# Substitutions in a helical minibinder against a RelE/ParE family toxin

What is the target? It is a bacterial type II toxin-antitoxin system toxin of the RelE/ParE family, possibly a single domain of it.

Target sequence: MKYKILRTDKAEEQLREIIFYIADDSGDIDIALGYLDKIETAINRLQEFPESGSVPRYSILKKQGYRVVIVERHLVFYKINEADKLVIIYAIVDGRREYRNLI

What is the starting binder? It is a minibinder of 83 residues.

Starting design: SEPSELIRKLKRFLRKLERGEARNGKPGSKRFSELLKQLLRKLKRSGKGGDNPKLVRVVRMLIAVFPRKLGRFVEEEEEEEED

Structure prediction before any mutation:
Amino acid sequence: MKYKILRTDKAEEQLREIIFYIADDSGDIDIALGYLDKIETAINRLQEFPESGSVPRYSILKKQGYRVVIVERHLVFYKINEADKLVIIYAIVDGRREYRNLI
Amino acid sequence: SEPSELIRKLKRFLRKLERGEARNGKPGSKRFSELLKQLLRKLKRSGKGGDNPKLVRVVRMLIAVFPRKLGRFVEEEEEEEED
């Protein structure tokens, strides 16, 4: 049984900003395309394997029920709603930066 | 078609960027202009040779942030964008 993927407006905006940064920084849209594909593939896998993500590094995020998928240098934070069979993507952030206030 | 709509939007952003450069006399955004031209070239090729849904998705994502990024390179215009 597949879970439905939902994304918050914040997570979608964060993804758009990441893709723009990569395209702008590299000057090569094909690099941005490949990166988007990696993120989308990782997120889509959660439909069948919602518990495949890792436990967050910070205990406060763990207590809040977050799980995380790592894609290159970015972290995809999500929660599982078992009652409704939902995976909700809350944030997509640069894991090398202070991200706790971005979630 | 969806590629044609995206091409029109990208051309509009490019014209705004070029107009802002002409008014200000400042070449502030060569890299941004090159990115827009790269997107236009790829979309025109995709529309002629077949679908590229990943390209369309990326272009749509970039268009969603362009208004904020465009203001970084040109002064704000008083007229609203027409669509």
């Amino acid at each position: 049984m597949k879970y439905k993927i939902l994304r918050t407006d914040k997570a979608e905006e964060q993804l758009r900003e990441i893709i723009f940064y990569i395209a702008d920084d590299s000057g090569d849209i094909d690099i941005a395309l490949g990166y988007l594909d990696k993120i989308e593939t990782a997120i889509n896998r959660l439909q069948e394997f919602p518990e495949s993500g890792s436990v967050p590094r910070y205990s406060i995020l763990k207590k809040q029920g977050y799980r995380v998928v790592i894609v290159e240098r970015h972290l995809v934070f999500y929660k599982i709603n078992e009652a409704d069979k939902l995976v909700i993507i809350y944030a997509i952030v640069d894991g090398r930066r202070e991200y706790r206030n971005l979630i | 078609s969806e590629p044609s709509e995206l091409i029109r939007k990208l051309k509009r952003f490019l014209r705004k960027l070029e107009r802002g450069e002409a008014r200000n006399g400042k070449p502030g955004s060569k890299r941004f202009s090159e990115l827009l031209k790269q997107l236009l070239r790829k979309l025109k090729r995709s529309g002629k040779g077949g679908d590229n849904p990943k390209l369309v998705r990326v272009v749509r994502m970039l268009i969603a942030v362009f208004p904020r990024k465009l203001g970084r390179f040109v002064e704000e215009e008083e007229e609203e964008e027409e669509d």

Where do the two meet? The binder lays its helices 2 and 3 against helical stretches of the target on either side of the short G27–D28 loop. Apolar target residues (I19, F20, A23, I29, L33, L36) form the middle of the site, and acidic ones (E13, E17, D24, D30, D37, E40) surround them. In the starting model, binder residues L35, L39, V58, M61, L62, V65 and F66 cover the apolar part, while K42, K54, R57, R68 and K69 pair with acids.

How are the outcomes known? Structures and outcomes alike are computed; nothing here is a measured affinity. Each design is compared with the parent, meaning the best design so far.

## Q38W

Q38 sits on binder helix 2. Its side chain hydrogen-bonds to the target backbone at G27 and I29 and rests against I29. Is predicted binding to the target worse or better with Q38W?

Much worse, and the parent stays as it was. The model no longer places the complex with confidence, so no new contacts can be read. Probably the bulky, mostly apolar tryptophan cannot replace glutamine's polar link to the loop backbone.

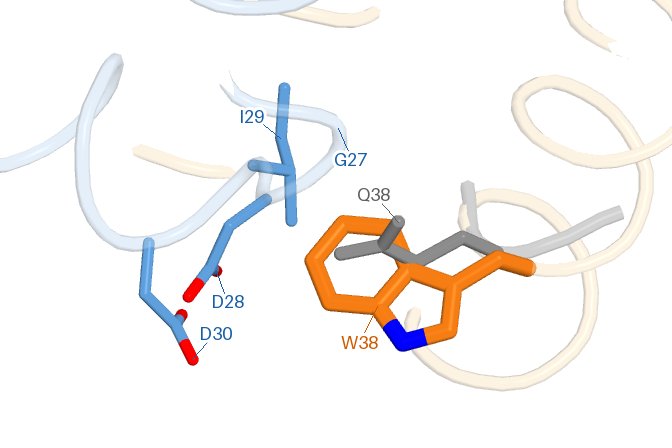
Q38W laid onto the earlier design's pose, with the old side chain gray, the new one orange and target residues G27, D28, I29 and D30 blue. The close-ups each come from a single predicted structure, whose polar contacts are dashed; the text follows the consensus of the predictions, so the two can differ.

## V58L

V58, on binder helix 3, packs against target residues I19, I29, L33 and L36. True or false: the V58L variant is predicted to bind the target less tightly than the parent does.

False; it is predicted to bind more tightly, and L58 is carried forward. L58 touches L33 and L36 but gives up I19 and I29. Nearby, L35 gains G27, while L55 loses L33 and R57 loses L36. These contacts don't explain the gain, since more are lost than won.

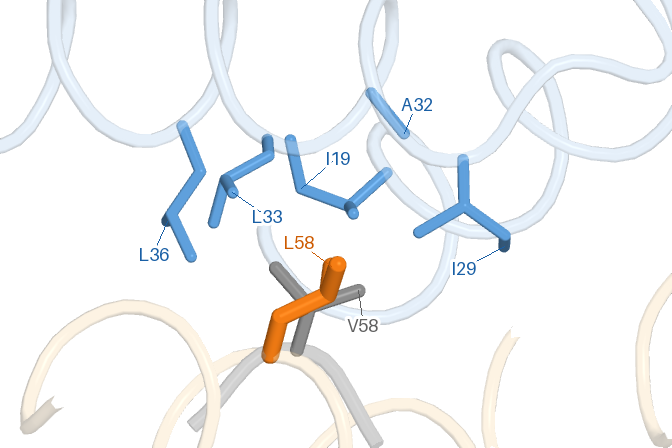
V58L, with target residues I19, I29, A32, L33 and L36.

## L39Y

L39, on helix 2, packs against the target's I29. Does L39Y strengthen or weaken the predicted complex with the target?

It weakens it severely, so L39 stays. Again the model finds no trustworthy placement for the complex. Tyrosine is larger than leucine and carries a polar hydroxyl, and the likely problem is that this spot beside I29 suits neither feature.

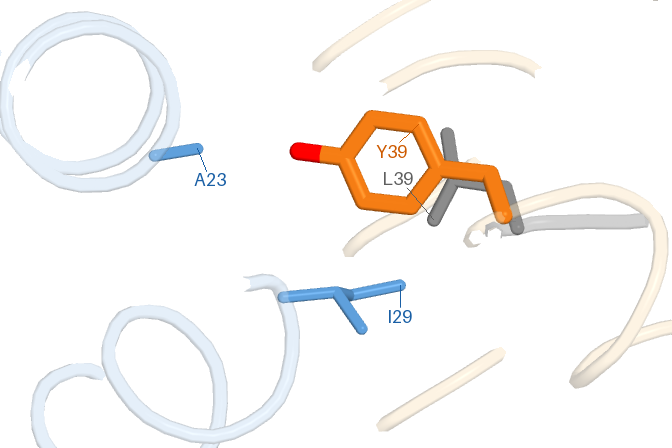
L39Y, with target residues A23 and I29.

## L62M

L62, on helix 3, packs against I19 and F20 of the target. Would you expect L62M to help this binder engage the target?

No; predicted engagement seems unaffected, and the parent keeps L62. M62 holds on to F20 and swaps I19 for A23, while L58 lets go of L36. Methionine is also apolar and of similar size, which may be why little changes.

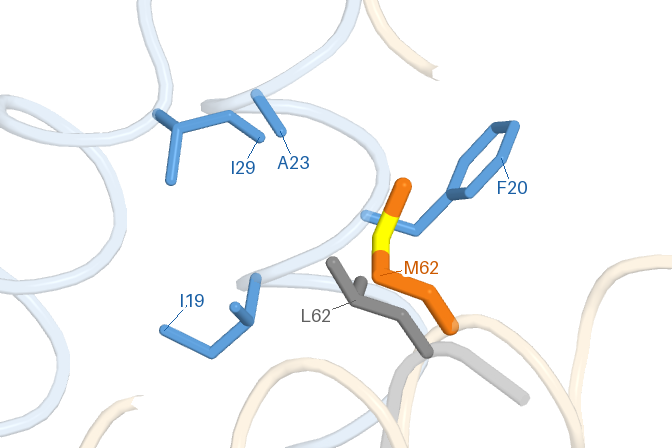
L62M, with target residues I19, F20, A23 and I29.

## L58T

L58, the leucine now in the parent, packs against the target's L33 and L36. Is complex formation with the target predicted to be favoured or disfavoured by L58T?

Neither; formation is about as likely as before, and L58 stays. T58 keeps L33 but not L36, and L55 moves onto L33, which may make up for part of the loss. L35 gives up G27, and R57 loses a salt bridge with E12 along with its closeness to the like-charged R7.

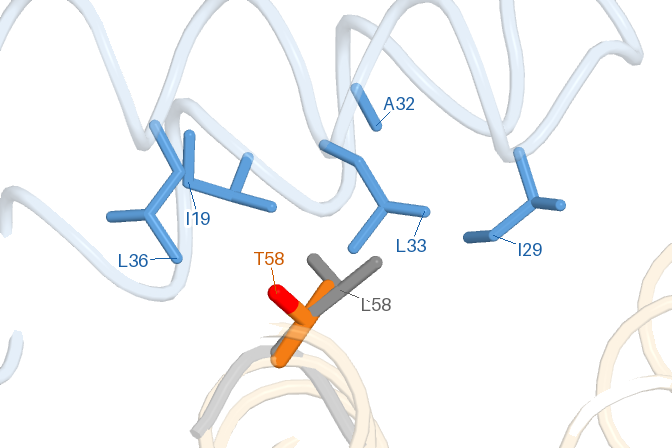
L58T, with target residues I19, I29, A32, L33 and L36.

## L62W

This design returns to L62, which packs against I19 and F20. Is predicted binding worse or better with L62W?

Worse, so L62 remains. W62 itself touches more of the target, adding A23 and I29 to I19 and F20, and L58 gains I19. But the binder's V65 and F66 both come away from F20. The large indole probably crowds these neighbours, so its own gains come at their expense.

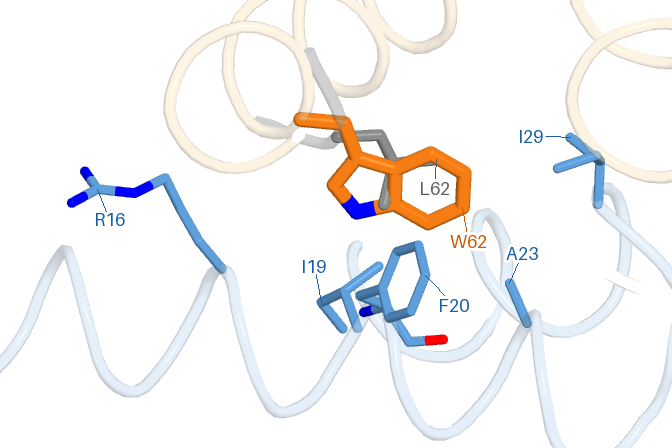
L62W, with target residues R16, I19, F20, A23 and I29.

## F66V

F66, one helical turn beyond L62, packs against the target's F20. True or false: the F66V variant is predicted to bind less tightly than the parent does.

True, it is predicted to bind less tightly, and F66 stays. V66 has no lasting contact with the target, and L35 loses G27. Valine is smaller and lacks an aromatic ring, so it likely cannot fill the space beside F20.

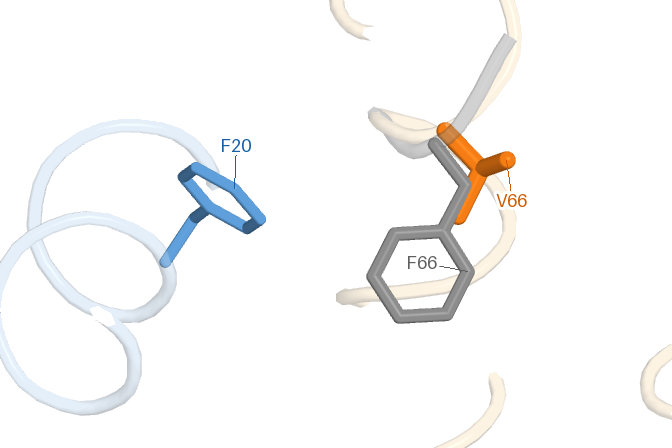
F66V, with target residue F20.

## L62A

Position 62 comes up again, with the parent's L62 against I19 and F20. Does L62A strengthen or weaken the predicted complex?

It weakens it greatly, and L62 is kept. A62 still meets F20 but not I19. L58 and M61 shift onto F20, and L58 trades L36 for I29, yet F32 and F66 both lose F20. Alanine's small side chain probably leaves a gap that this reshuffling does not fill.

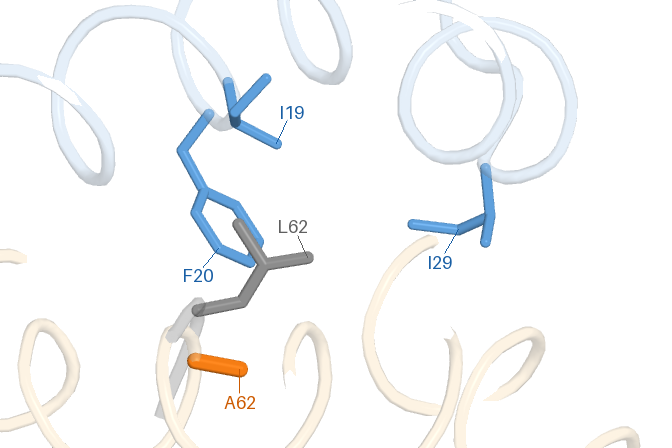
L62A, with target residues I19, F20 and I29.

## L58K

L58 packs against L33 and L36, close to the acidic D37. Would you expect L58K to help this binder engage the target?

No, predicted engagement seems about the same, and the parent is unchanged. K58 keeps L36, drops L33, and forms a salt bridge with D37. Around it, K42 exchanges I29 for L33, L35 loses I29, and K54 no longer packs on D37. The new charge pairing may roughly offset the lost apolar contact.

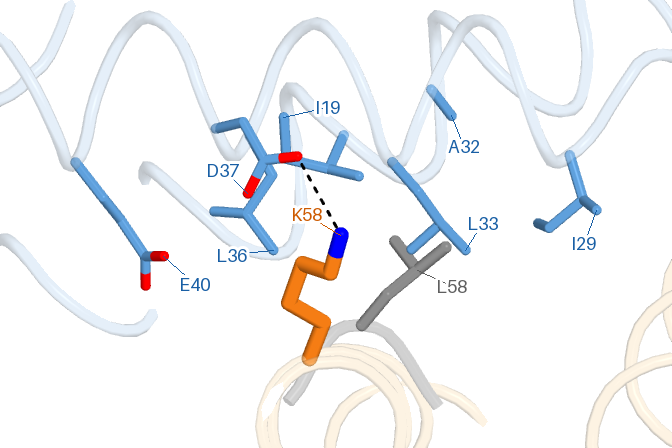
L58K, with target residues I19, I29, A32, L33, L36, D37 and E40.

## M61Q

M61, on helix 3, packs against L15, R16, I19 and L36 of the target. Is complex formation predicted to be favoured or disfavoured by M61Q?

Neither; the prediction barely moves, and M61 stays. Q61 keeps only R16. A64 also reaches R16 and L58 reaches A32, while R57 loses its salt bridge with E12. The contacts alone don't explain why giving up so much apolar packing costs so little.

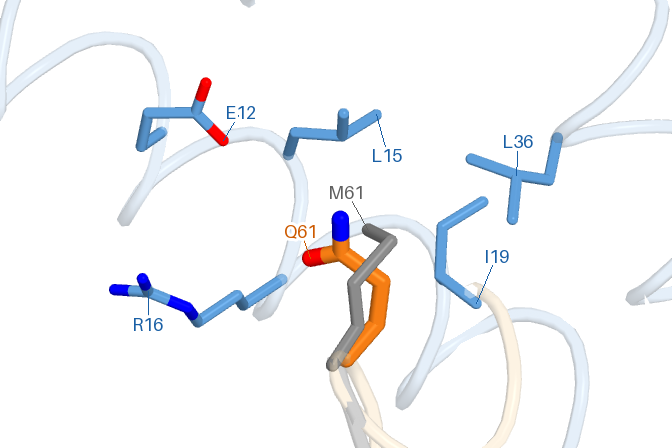
M61Q, with target residues E12, L15, R16, I19 and L36.

## K69H

K69, on helix 3, forms a salt bridge with the target's E17 and packs against F20. Is predicted binding worse or better with K69H?

Neither; it is about unchanged, and K69 stays. H69 hydrogen-bonds to E17 and packs against both E17 and F20, and L58 gains A32. Histidine can still make a polar link to the acid while lying against the ring, which may be why the swap is tolerated.

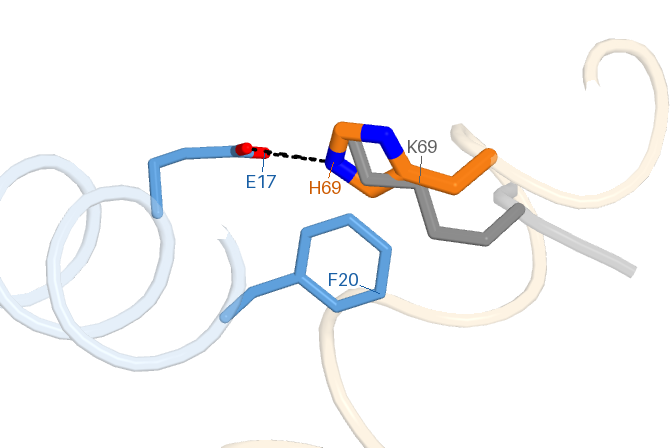
K69H, with target residues E17 and F20.

## K42Y

K42, on helix 2, packs against I29 and forms a salt bridge with D30 of the target. True or false: the K42Y variant is predicted to bind less tightly than the parent does.

True, it is predicted to bind less tightly, so K42 stays. Y42 still packs against I29, and now against D30 too, with a hydrogen bond to D30 in place of the salt bridge. L35 loses G27. The missing positive charge beside an acid is a likely part of the cost.

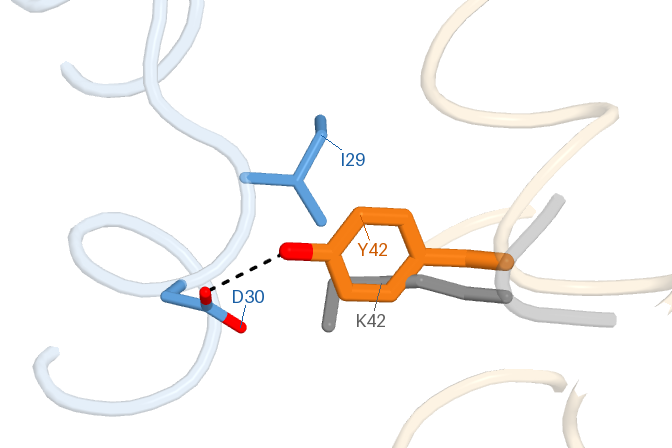
K42Y, with target residues I29 and D30.

## M61W

M61 packs against L15, R16, I19 and L36. Does M61W strengthen or weaken the predicted complex?

It weakens it badly, and M61 is kept. W61 holds every contact methionine had and adds F20. However, L58 loses L36, L62 loses I19 and F66 loses F20. Tryptophan's bulk seems to push its neighbours off the surface.

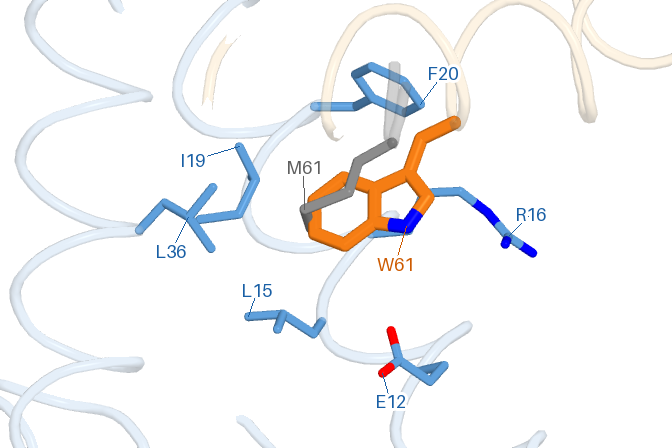
M61W, with target residues E12, L15, R16, I19, F20 and L36.

## L62I

L62 packs against I19 and F20. Would you expect L62I to help this binder engage the target?

Yes, it is predicted to help, and I62 is carried forward alongside L58. I62 keeps F20 but not I19. Elsewhere F32 gains D24, and L58 gains I29 and A32 while losing L36; R57 loses its salt bridge with E12. Isoleucine is as apolar as leucine but branched differently, and that shape may let its neighbours settle better.

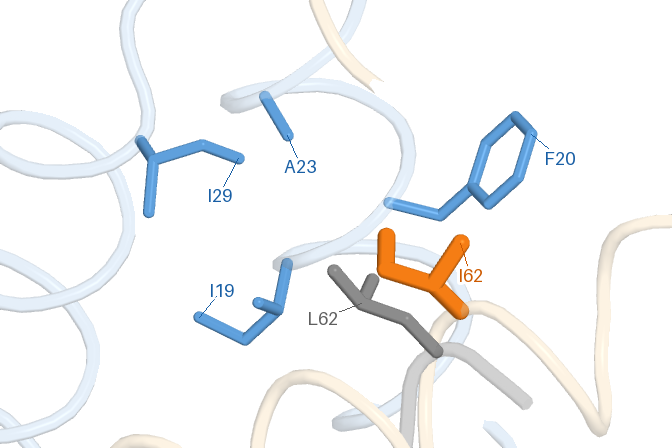
L62I, with target residues I19, F20, A23 and I29.

## I62K

I62, now in the parent, packs against the target's F20. Is complex formation predicted to be favoured or disfavoured by I62K?

Strongly disfavoured, so I62 stays. The model gives no reliable arrangement of the complex. A charged lysine is probably a poor fit for an apolar spot against an aromatic ring.

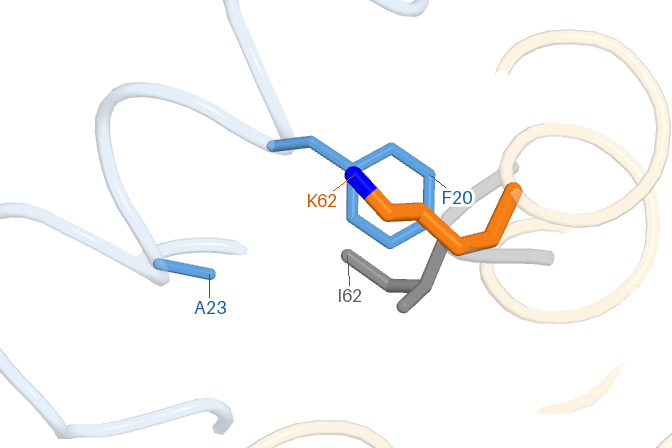
I62K, with target residues F20 and A23.

## F66G

F66 packs against F20 in this parent too. Is predicted binding worse or better with F66G?

Much worse, and F66 is retained. G66 makes only marginal contact with F20. The loss spreads: F32 leaves D24, R72 loses its salt bridge with D24, and F73 comes off F20. With no side chain, glycine likely leaves F20 poorly covered.

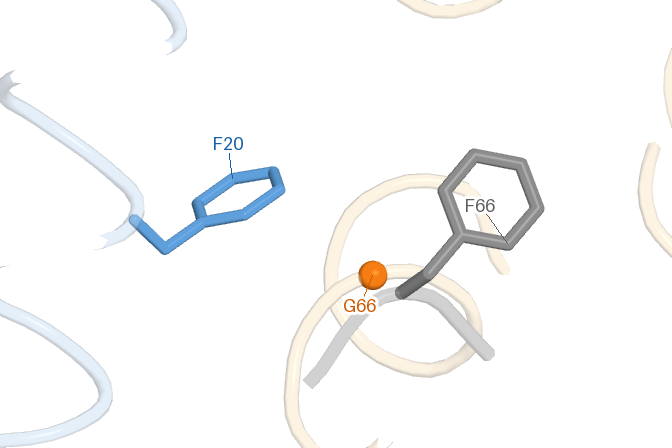
F66G, with target residue F20.

## M61Y

M61 still packs against L15, R16, I19 and L36. True or false: the M61Y variant is predicted to bind less tightly than the parent does.

False; predicted binding is roughly equal, and M61 stays. Y61 keeps all of methionine's contacts and adds a hydrogen bond to E12. R31 gains G27, but Q38 loses its hydrogen bond to the I29 backbone. These gains and losses may simply balance.

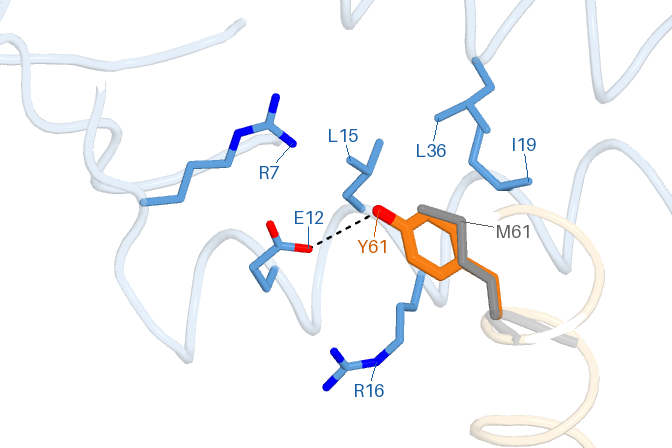
M61Y, with target residues R7, E12, L15, R16, I19 and L36.

## The final design

Which design ends up best? The one carrying V58L and L62I, which is predicted to be far better than the start.

Final design: SEPSELIRKLKRFLRKLERGEARNGKPGSKRFSELLKQLLRKLKRSGKGGDNPKLVRLVRMIIAVFPRKLGRFVEEEEEEEED

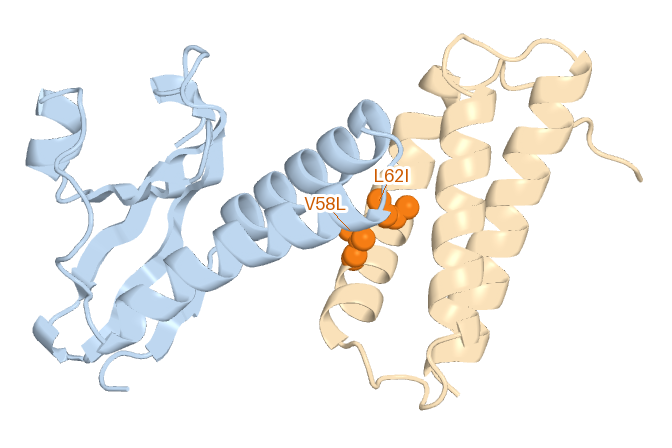
The whole final complex, with the target pale blue, the binder pale orange and the side chains that differ from the start shown as orange spheres.

## What this target wants from a binder

Which positions carry the interface? The predictions point first to binder positions 62 and 66, which cover the target's F20. Position 62 favours a mid-sized apolar side chain: isoleucine does best, leucine and methionine follow about level, tryptophan is worse, and alanine and lysine are far worse. Position 66 favours phenylalanine over valine, and far over glycine.

What suits helix 2? The predictions favour glutamine at 38, hydrogen-bonding to the backbone around the loop, leucine at 39 against I29, and lysine at 42 beside D30. Only one replacement was tried at each, so these preferences are less certain.

Where is there freedom? At 58, leucine is predicted to beat valine, yet threonine and lysine match leucine, so no simple rule of size or polarity holds. Position 61 accepts methionine, glutamine or tyrosine, but not tryptophan. Position 69 accepts lysine or histidine near E17.

What should be avoided? The predictions speak against tryptophan at every position where it was tried (38, 61 and 62), against a charge at 62, and against small residues facing F20. Basic residues at 54, 57, 68 and 72 sit well placed to pair with the target's acids, but none was varied, so their value is inferred from contacts alone.